The surface this binder covers is a largely helical patch, rich in aromatic and aliphatic side chains, with some loop residues and a few polar groups among them. It belongs to signal peptidase I from Bacillaceae, and the binder is a 79-residue minibinder. All structures and binding outcomes here are computed predictions, not measurements.

Target sequence: MLFDKENIILFKKNIRNHGFIDWEFEGNSMFPLIQKGNICRFVYCEPFKLIKGDIVLYYSETGQLVAHRFFHTKLVKEQRHYLFKGDTNFSFDQPVTEEQIIGKLAFIKKVDKKVWMADLPMGLWGKTILLLPFTSIILGNYINLKNAFNTNFMDSYDGTEETSD

Starting binder: SALIIFILGLAFALEMIFNGASPKEVIDEMDVFFDFMEENFFGASSDDDDDDDDDDDDDDEDEVETAFARFLSYARNRQ

The two are predicted to dock like this:
Amino acid sequence: MLFDKENIILFKKNIRNHGFIDWEFEGNSMFPLIQKGNICRFVYCEPFKLIKGDIVLYYSETGQLVAHRFFHTKLVKEQRHYLFKGDTNFSFDQPVTEEQIIGKLAFIKKVDKKVWMADLPMGLWGKTILLLPFTSIILGNYINLKNAFNTNFMDSYDGTEETSD
Amino acid sequence: SALIIFILGLAFALEMIFNGASPKEVIDEMDVFFDFMEENFFGASSDDDDDDDDDDDDDDEDEVETAFARFLSYARNRQ
């Protein structure tokens, strides 16, 4: 508990002092929206103003920074908790307390462009993920399969050239 | 089994779309993907097989995963 509180305070201070925090994630939990090499910008948020579909940076009880999609609040032992899930996860994360919440995703810097969470297609994607949770299983299986084979295959062959058809 | 290949194709398309691929690029790469999977999934032989009659169990999933791995190799070499 004390370790989580200290880390959360440091990250929240970073947002307060600079207005934002940029972070690059290595995981696949928000595939395909967030992919390797994407830089995510998080800004201040008031947790009670979060709406379904917002992507939120929080500090997990296991000591990891997590960026997952907000679904709903619930009471656990009379304390408000926030439910999140990754886009490739079928199940919700362990409930998150207000103190663990660091910021809200404003945009993703991709190779060629910025993708703003406020844009309509992003809202539709968020609704699709939350309304059709089986989609998360499909996306998770796809990216995990691709990454497992892609990594193992490359150690044997390199320098392949493009061929035309 | 055809359903599994179609689902993989949709996920592949979404990956490209979120990476900024144009509609033409998505369509072209999906055509390559489906042609490859059809040829490599259904045939010990050539470029065509009936996907509905082979089987309907877990062996199908393993064969699709194997064909998908071959596609990843093919796509990398194709570049």

The binder meets the target with helices 1 and 3. Each mutant makes one substitution in the incumbent, the best design so far, and is compared with it. Substituted positions always belong to the binder.

## Mutant 1: position 14

Q: What does L to M at position 14 do to complex formation?

A: Complex formation is predicted to be strongly disfavoured. L14, in helix 1, rests against the target's W125, whereas the methionine mutant cannot be placed reliably on the target. Both side chains are hydrophobic, so leucine's branched, less flexible shape may be what suits the indole ring. The starting design remains the incumbent.

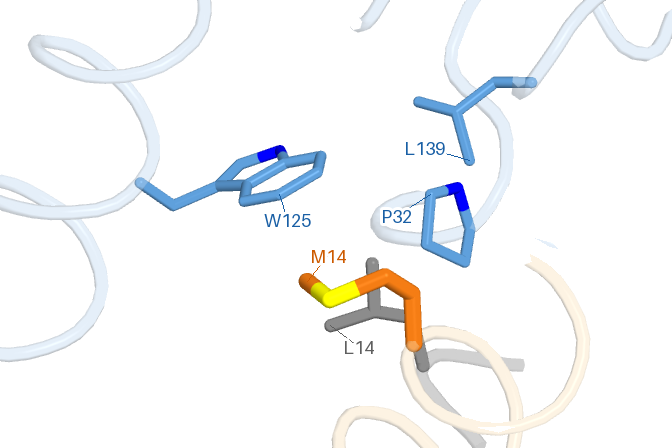
L to M at position 14, with the old side chain in gray, the new one in orange and the target's P32, W125 and L139 in blue. Throughout, dashed lines are the polar contacts of just the one model drawn; some don't hold up in repeat predictions, and the text doesn't count them.

## Mutant 2: position 69

Q: How does A to F at position 69 change binding?

A: It boosts predicted binding. In helix 3, A69 touches the target's F149, and phenylalanine keeps that contact while also reaching L145. The larger ring probably buries more of this greasy surface. This mutant becomes the incumbent, carrying F69 forward.

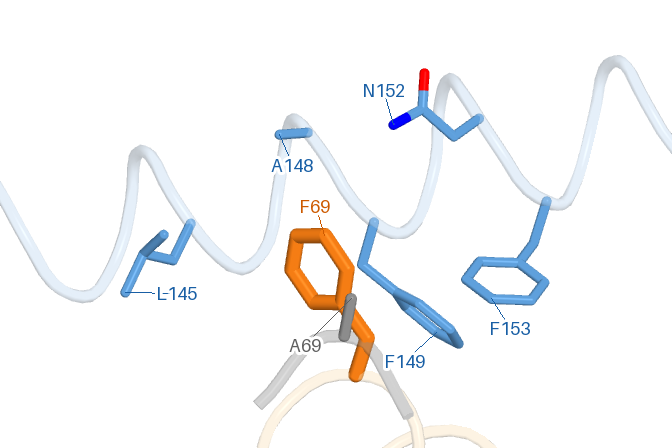
A to F at position 69, with the target's L145, A148, F149 and F153.

## Mutant 3: position 15

Q: Does the binder gain or lose affinity with E to I at position 15?

A: It is predicted to lose a great deal. E15, in helix 1, lies against the target's F31, Y142 and K146, forming a hydrogen bond with Y142 and a salt bridge with K146. Isoleucine can make neither polar interaction, which may be why no dependable bound arrangement emerges. The incumbent stays.

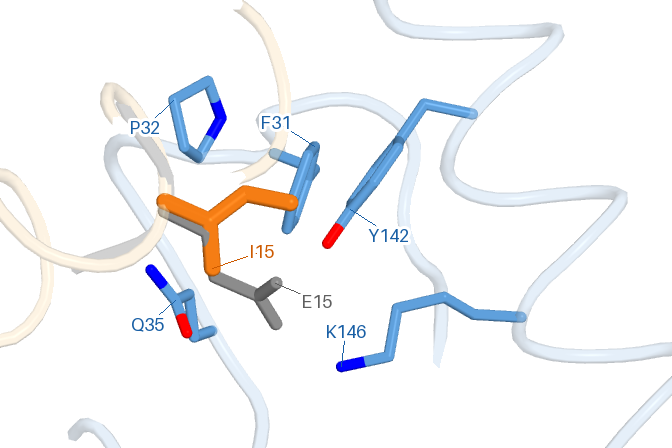
E to I at position 15, overlaid on the incumbent's pose beside the target's F31, Y142 and K146.

## Mutant 4: position 15

Q: Is there any binding benefit from E to W at position 15?

A: None; it is a severe predicted liability. The binder's placement becomes uncertain. Tryptophan might seem a match for the target's aromatic F31 and Y142, but it is bulky and offers K146 no negative charge. E15 is retained.

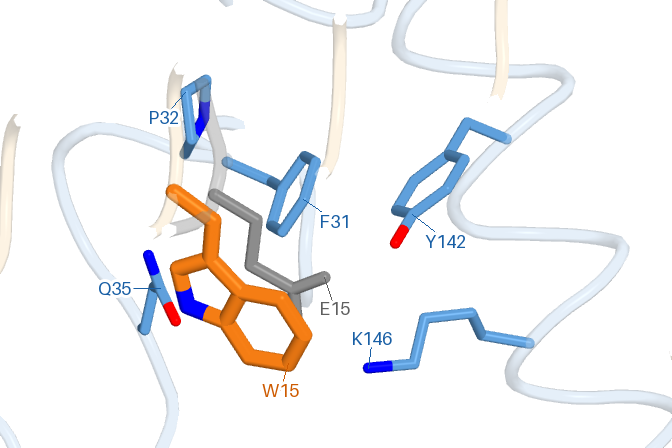
E to W at position 15, superimposed on the incumbent's pose with the target's F31, Y142 and K146.

## Mutant 5: position 15

Q: Is E to A at position 15 likely to raise or lower affinity?

A: It is expected to lower affinity sharply, and no convincing complex forms in the model. Alanine is too small to crowd the site, which suggests that losing glutamate's interactions is damaging in itself. The incumbent is unchanged.

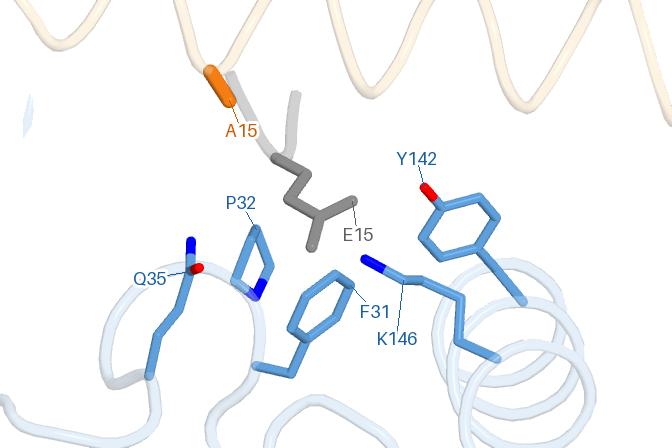
E to A at position 15, set on the incumbent's pose near the target's F31, Y142 and K146.

## Mutant 6: position 18

Q: Does F to E at position 18 favour or disfavour complex formation?

A: Complex formation is predicted to be heavily disfavoured. F18, in helix 1, nestles among the target's P32, L33, M122 and W125. With glutamate, the binder has no trustworthy placement, plausibly because burying a charge among nonpolar groups is costly. F18 stays.

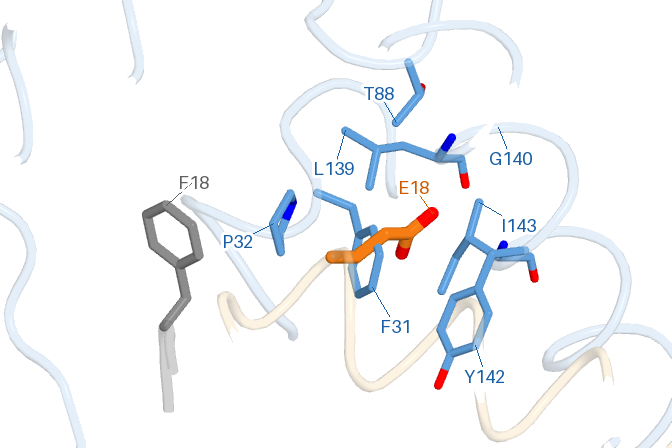
F to E at position 18, overlaid on the incumbent's pose with the target's F31, P32, L139 and Y142.

## Mutant 7: position 69

Q: How does F to L at position 69 alter binding?

A: It erodes predicted binding. Leucine touches the target's L145 and F149 just as phenylalanine does, so the contact partners alone do not explain the loss. A broad aromatic ring may cover them better. The incumbent keeps F69.

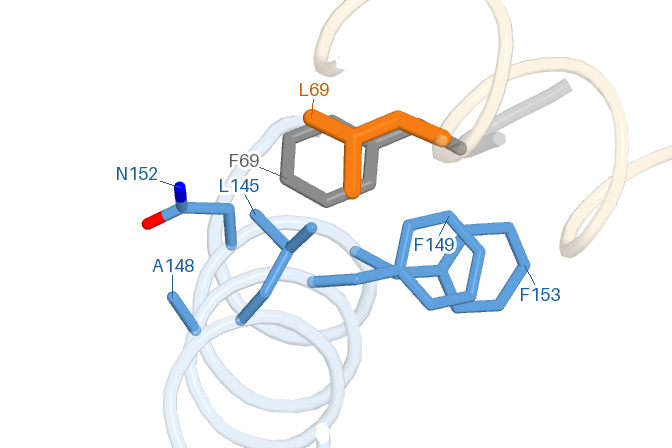
F to L at position 69, beside the target's L145, A148, F149 and F153.

## Mutant 8: position 73

Q: Is affinity gained or lost with S to A at position 73?

A: Neither; predicted affinity is about the same. Both side chains meet the target's F149 from helix 3, suggesting that serine's hydroxyl contributes little. The substitution is not carried forward.

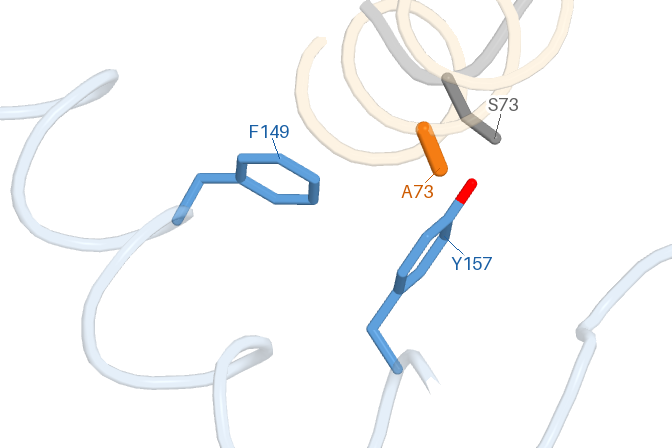
S to A at position 73, with the target's F149 and Y157.

## Mutant 9: position 18

Q: Does F to Y at position 18 bring any binding benefit?

A: No, it is predicted to be a major liability. Tyrosine still sits against the target's P32, L33, M122 and W125, so the contacts leave the drop unexplained. One possibility is that its hydroxyl is poorly accommodated in these nonpolar surroundings. F18 is retained.

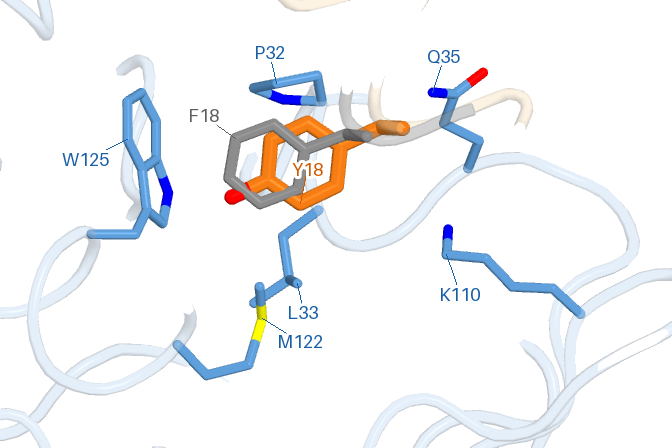
F to Y at position 18, among the target's P32, L33, M122 and W125.

## Mutant 10: position 15

Q: Is the binder likely to gain or lose affinity with E to N at position 15?

A: A large loss is predicted, with no well-defined binding mode. Asparagine can form hydrogen bonds, but it is shorter than glutamate and cannot make the salt bridge to the target's K146. Polarity alone seems insufficient, and the incumbent stands.

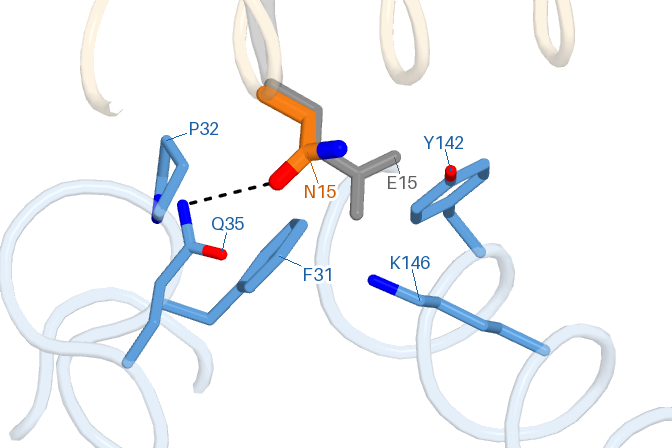
E to N at position 15, near the target's F31, Y142 and K146.

## Mutant 11: position 15

Q: What happens to complex formation with E to R at position 15?

A: It is predicted to be strongly disfavoured. The model cannot settle where the binder sits. Arginine is long and polar, but its positive charge would probably repel the target's K146, which glutamate attracts. E15 stays.

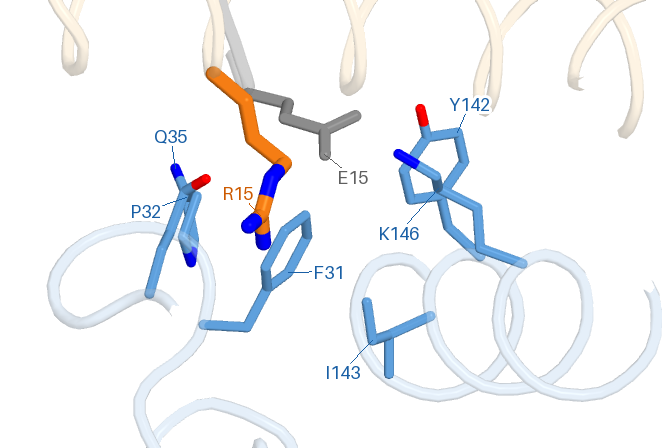
E to R at position 15, laid over the incumbent's pose with the target's F31, Y142 and K146.

## Mutant 12: position 12

Q: How does F to M at position 12 affect binding?

A: It leaves predicted binding roughly as is. Either side chain leans on the target's Y142 from helix 1, so this contact apparently does not require an aromatic ring. The incumbent keeps F12.

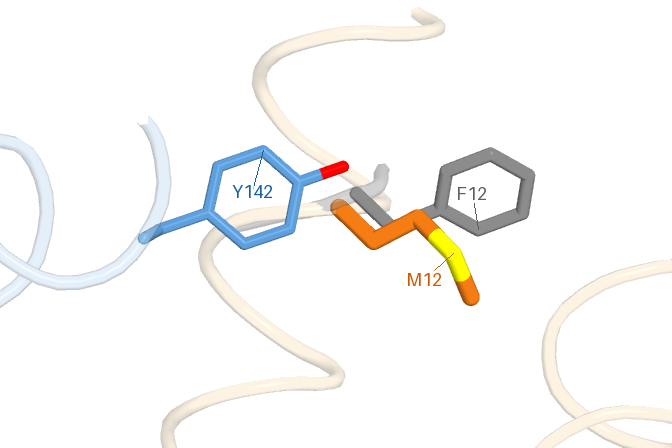
F to M at position 12, beside the target's Y142.

## Mutant 13: position 72

Q: Does the binder gain or lose affinity with L to D at position 72?

A: Its computed affinity falls steeply. L72, in helix 3, lies against the target's K146 and F149. Aspartate instead forms a salt bridge with K146 and a hydrogen bond with the target's N150, but the binder shifts. Its E65, F68 and F69 lose contact with the target's L145, Y142 and F149, respectively. The new polar bonds apparently cannot repay the lost packing, and L72 stays.

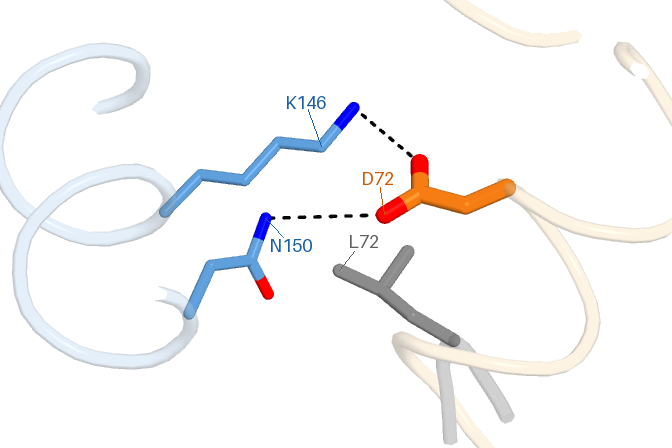
L to D at position 72, with the previous binder overlaid on the new pose beside the target's K146 and N150.

## Mutant 14: position 18

Q: Is there any binding benefit from F to V at position 18?

A: None; the predicted harm is large. Valine keeps the target's L33 and M122 as neighbours but trades P32 and W125 for K110 and V115. The binder moves, bringing its I7 against the target's T135 and its L8 against the target's I138 and Y142. Meanwhile, its E15 no longer rests on Y142, and its N19 loses a hydrogen bond to the target's Q35. Valine seems too small to hold helix 1 in place. The incumbent stands.

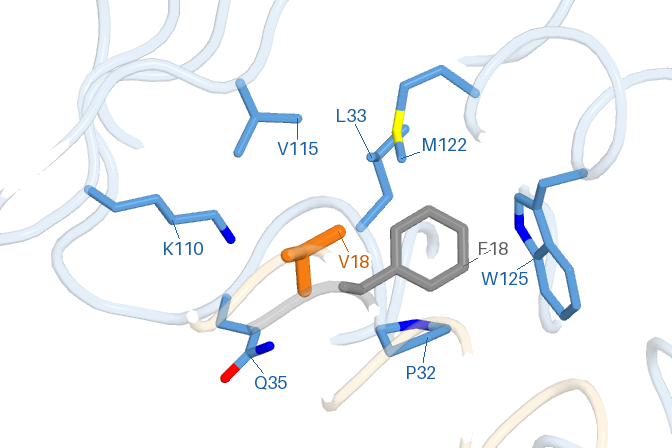
F to V at position 18, with the target's P32, L33, K110, V115, M122 and W125.

## Mutant 15: position 7

Q: Is I to S at position 7 likely to raise or lower affinity?

A: It is expected to raise affinity. Serine preserves isoleucine's contact with the target's I138, and the binder's neighbouring L8 now reaches the target's Y142. A smaller side chain may let helix 1 settle more snugly. This mutant becomes the incumbent.

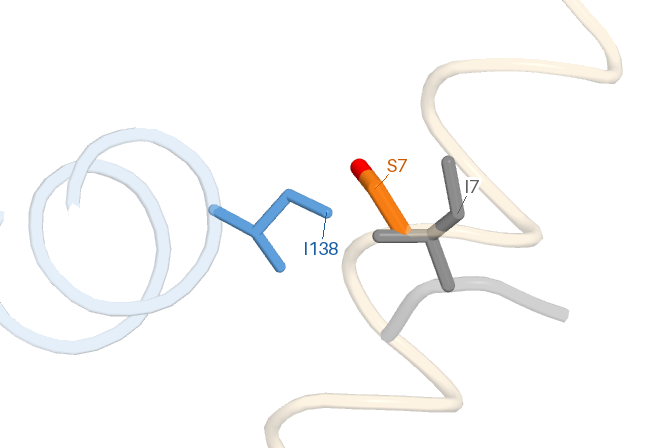
I to S at position 7, beside the target's I138.

## What the target wants

The best design combines A to F at position 69 with I to S at position 7. It is predicted to bind far better than the starting design, and its interface is modelled with confidence.

Final binder: SALIIFSLGLAFALEMIFNGASPKEVIDEMDVFFDFMEENFFGASSDDDDDDDDDDDDDDEDEVETAFFRFLSYARNRQ

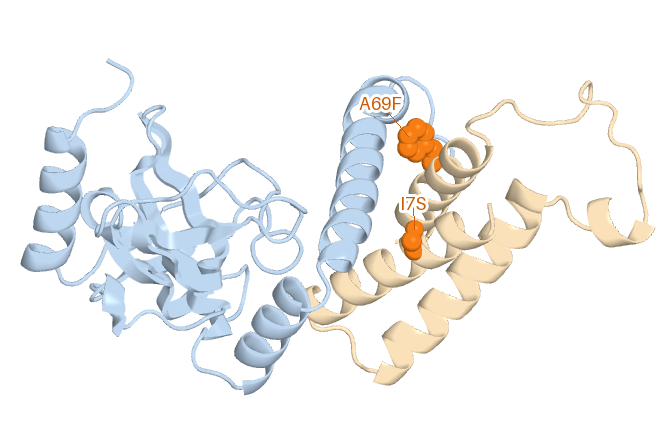
The whole final complex, with the target in pale blue, the binder in pale orange and the substituted side chains, S7 and F69, as orange spheres.

On binder helix 1, the predictions favour glutamate at position 15, pairing with the target's Y142 and K146; phenylalanine at 18, against the target's P32, L33, M122 and W125; and leucine at 14, also against W125. Every replacement tried at these positions sharply weakens predicted binding. Position 7 does better with small serine than with isoleucine, while position 12 accepts phenylalanine or methionine.

On binder helix 3, they favour hydrophobic coverage around the target's F149. Phenylalanine at position 69 outperforms alanine and leucine, and in the final complex it touches the target's L145, A148, F149 and F153. Leucine suits position 72, and either serine or alanine serves at 73.

The predictions argue against removing or reversing the charge at position 15, making position 18 smaller or more polar, and exchanging the packing at 72 for a salt bridge. Even conservative substitutions, such as methionine at 14 or tyrosine at 18, can be costly.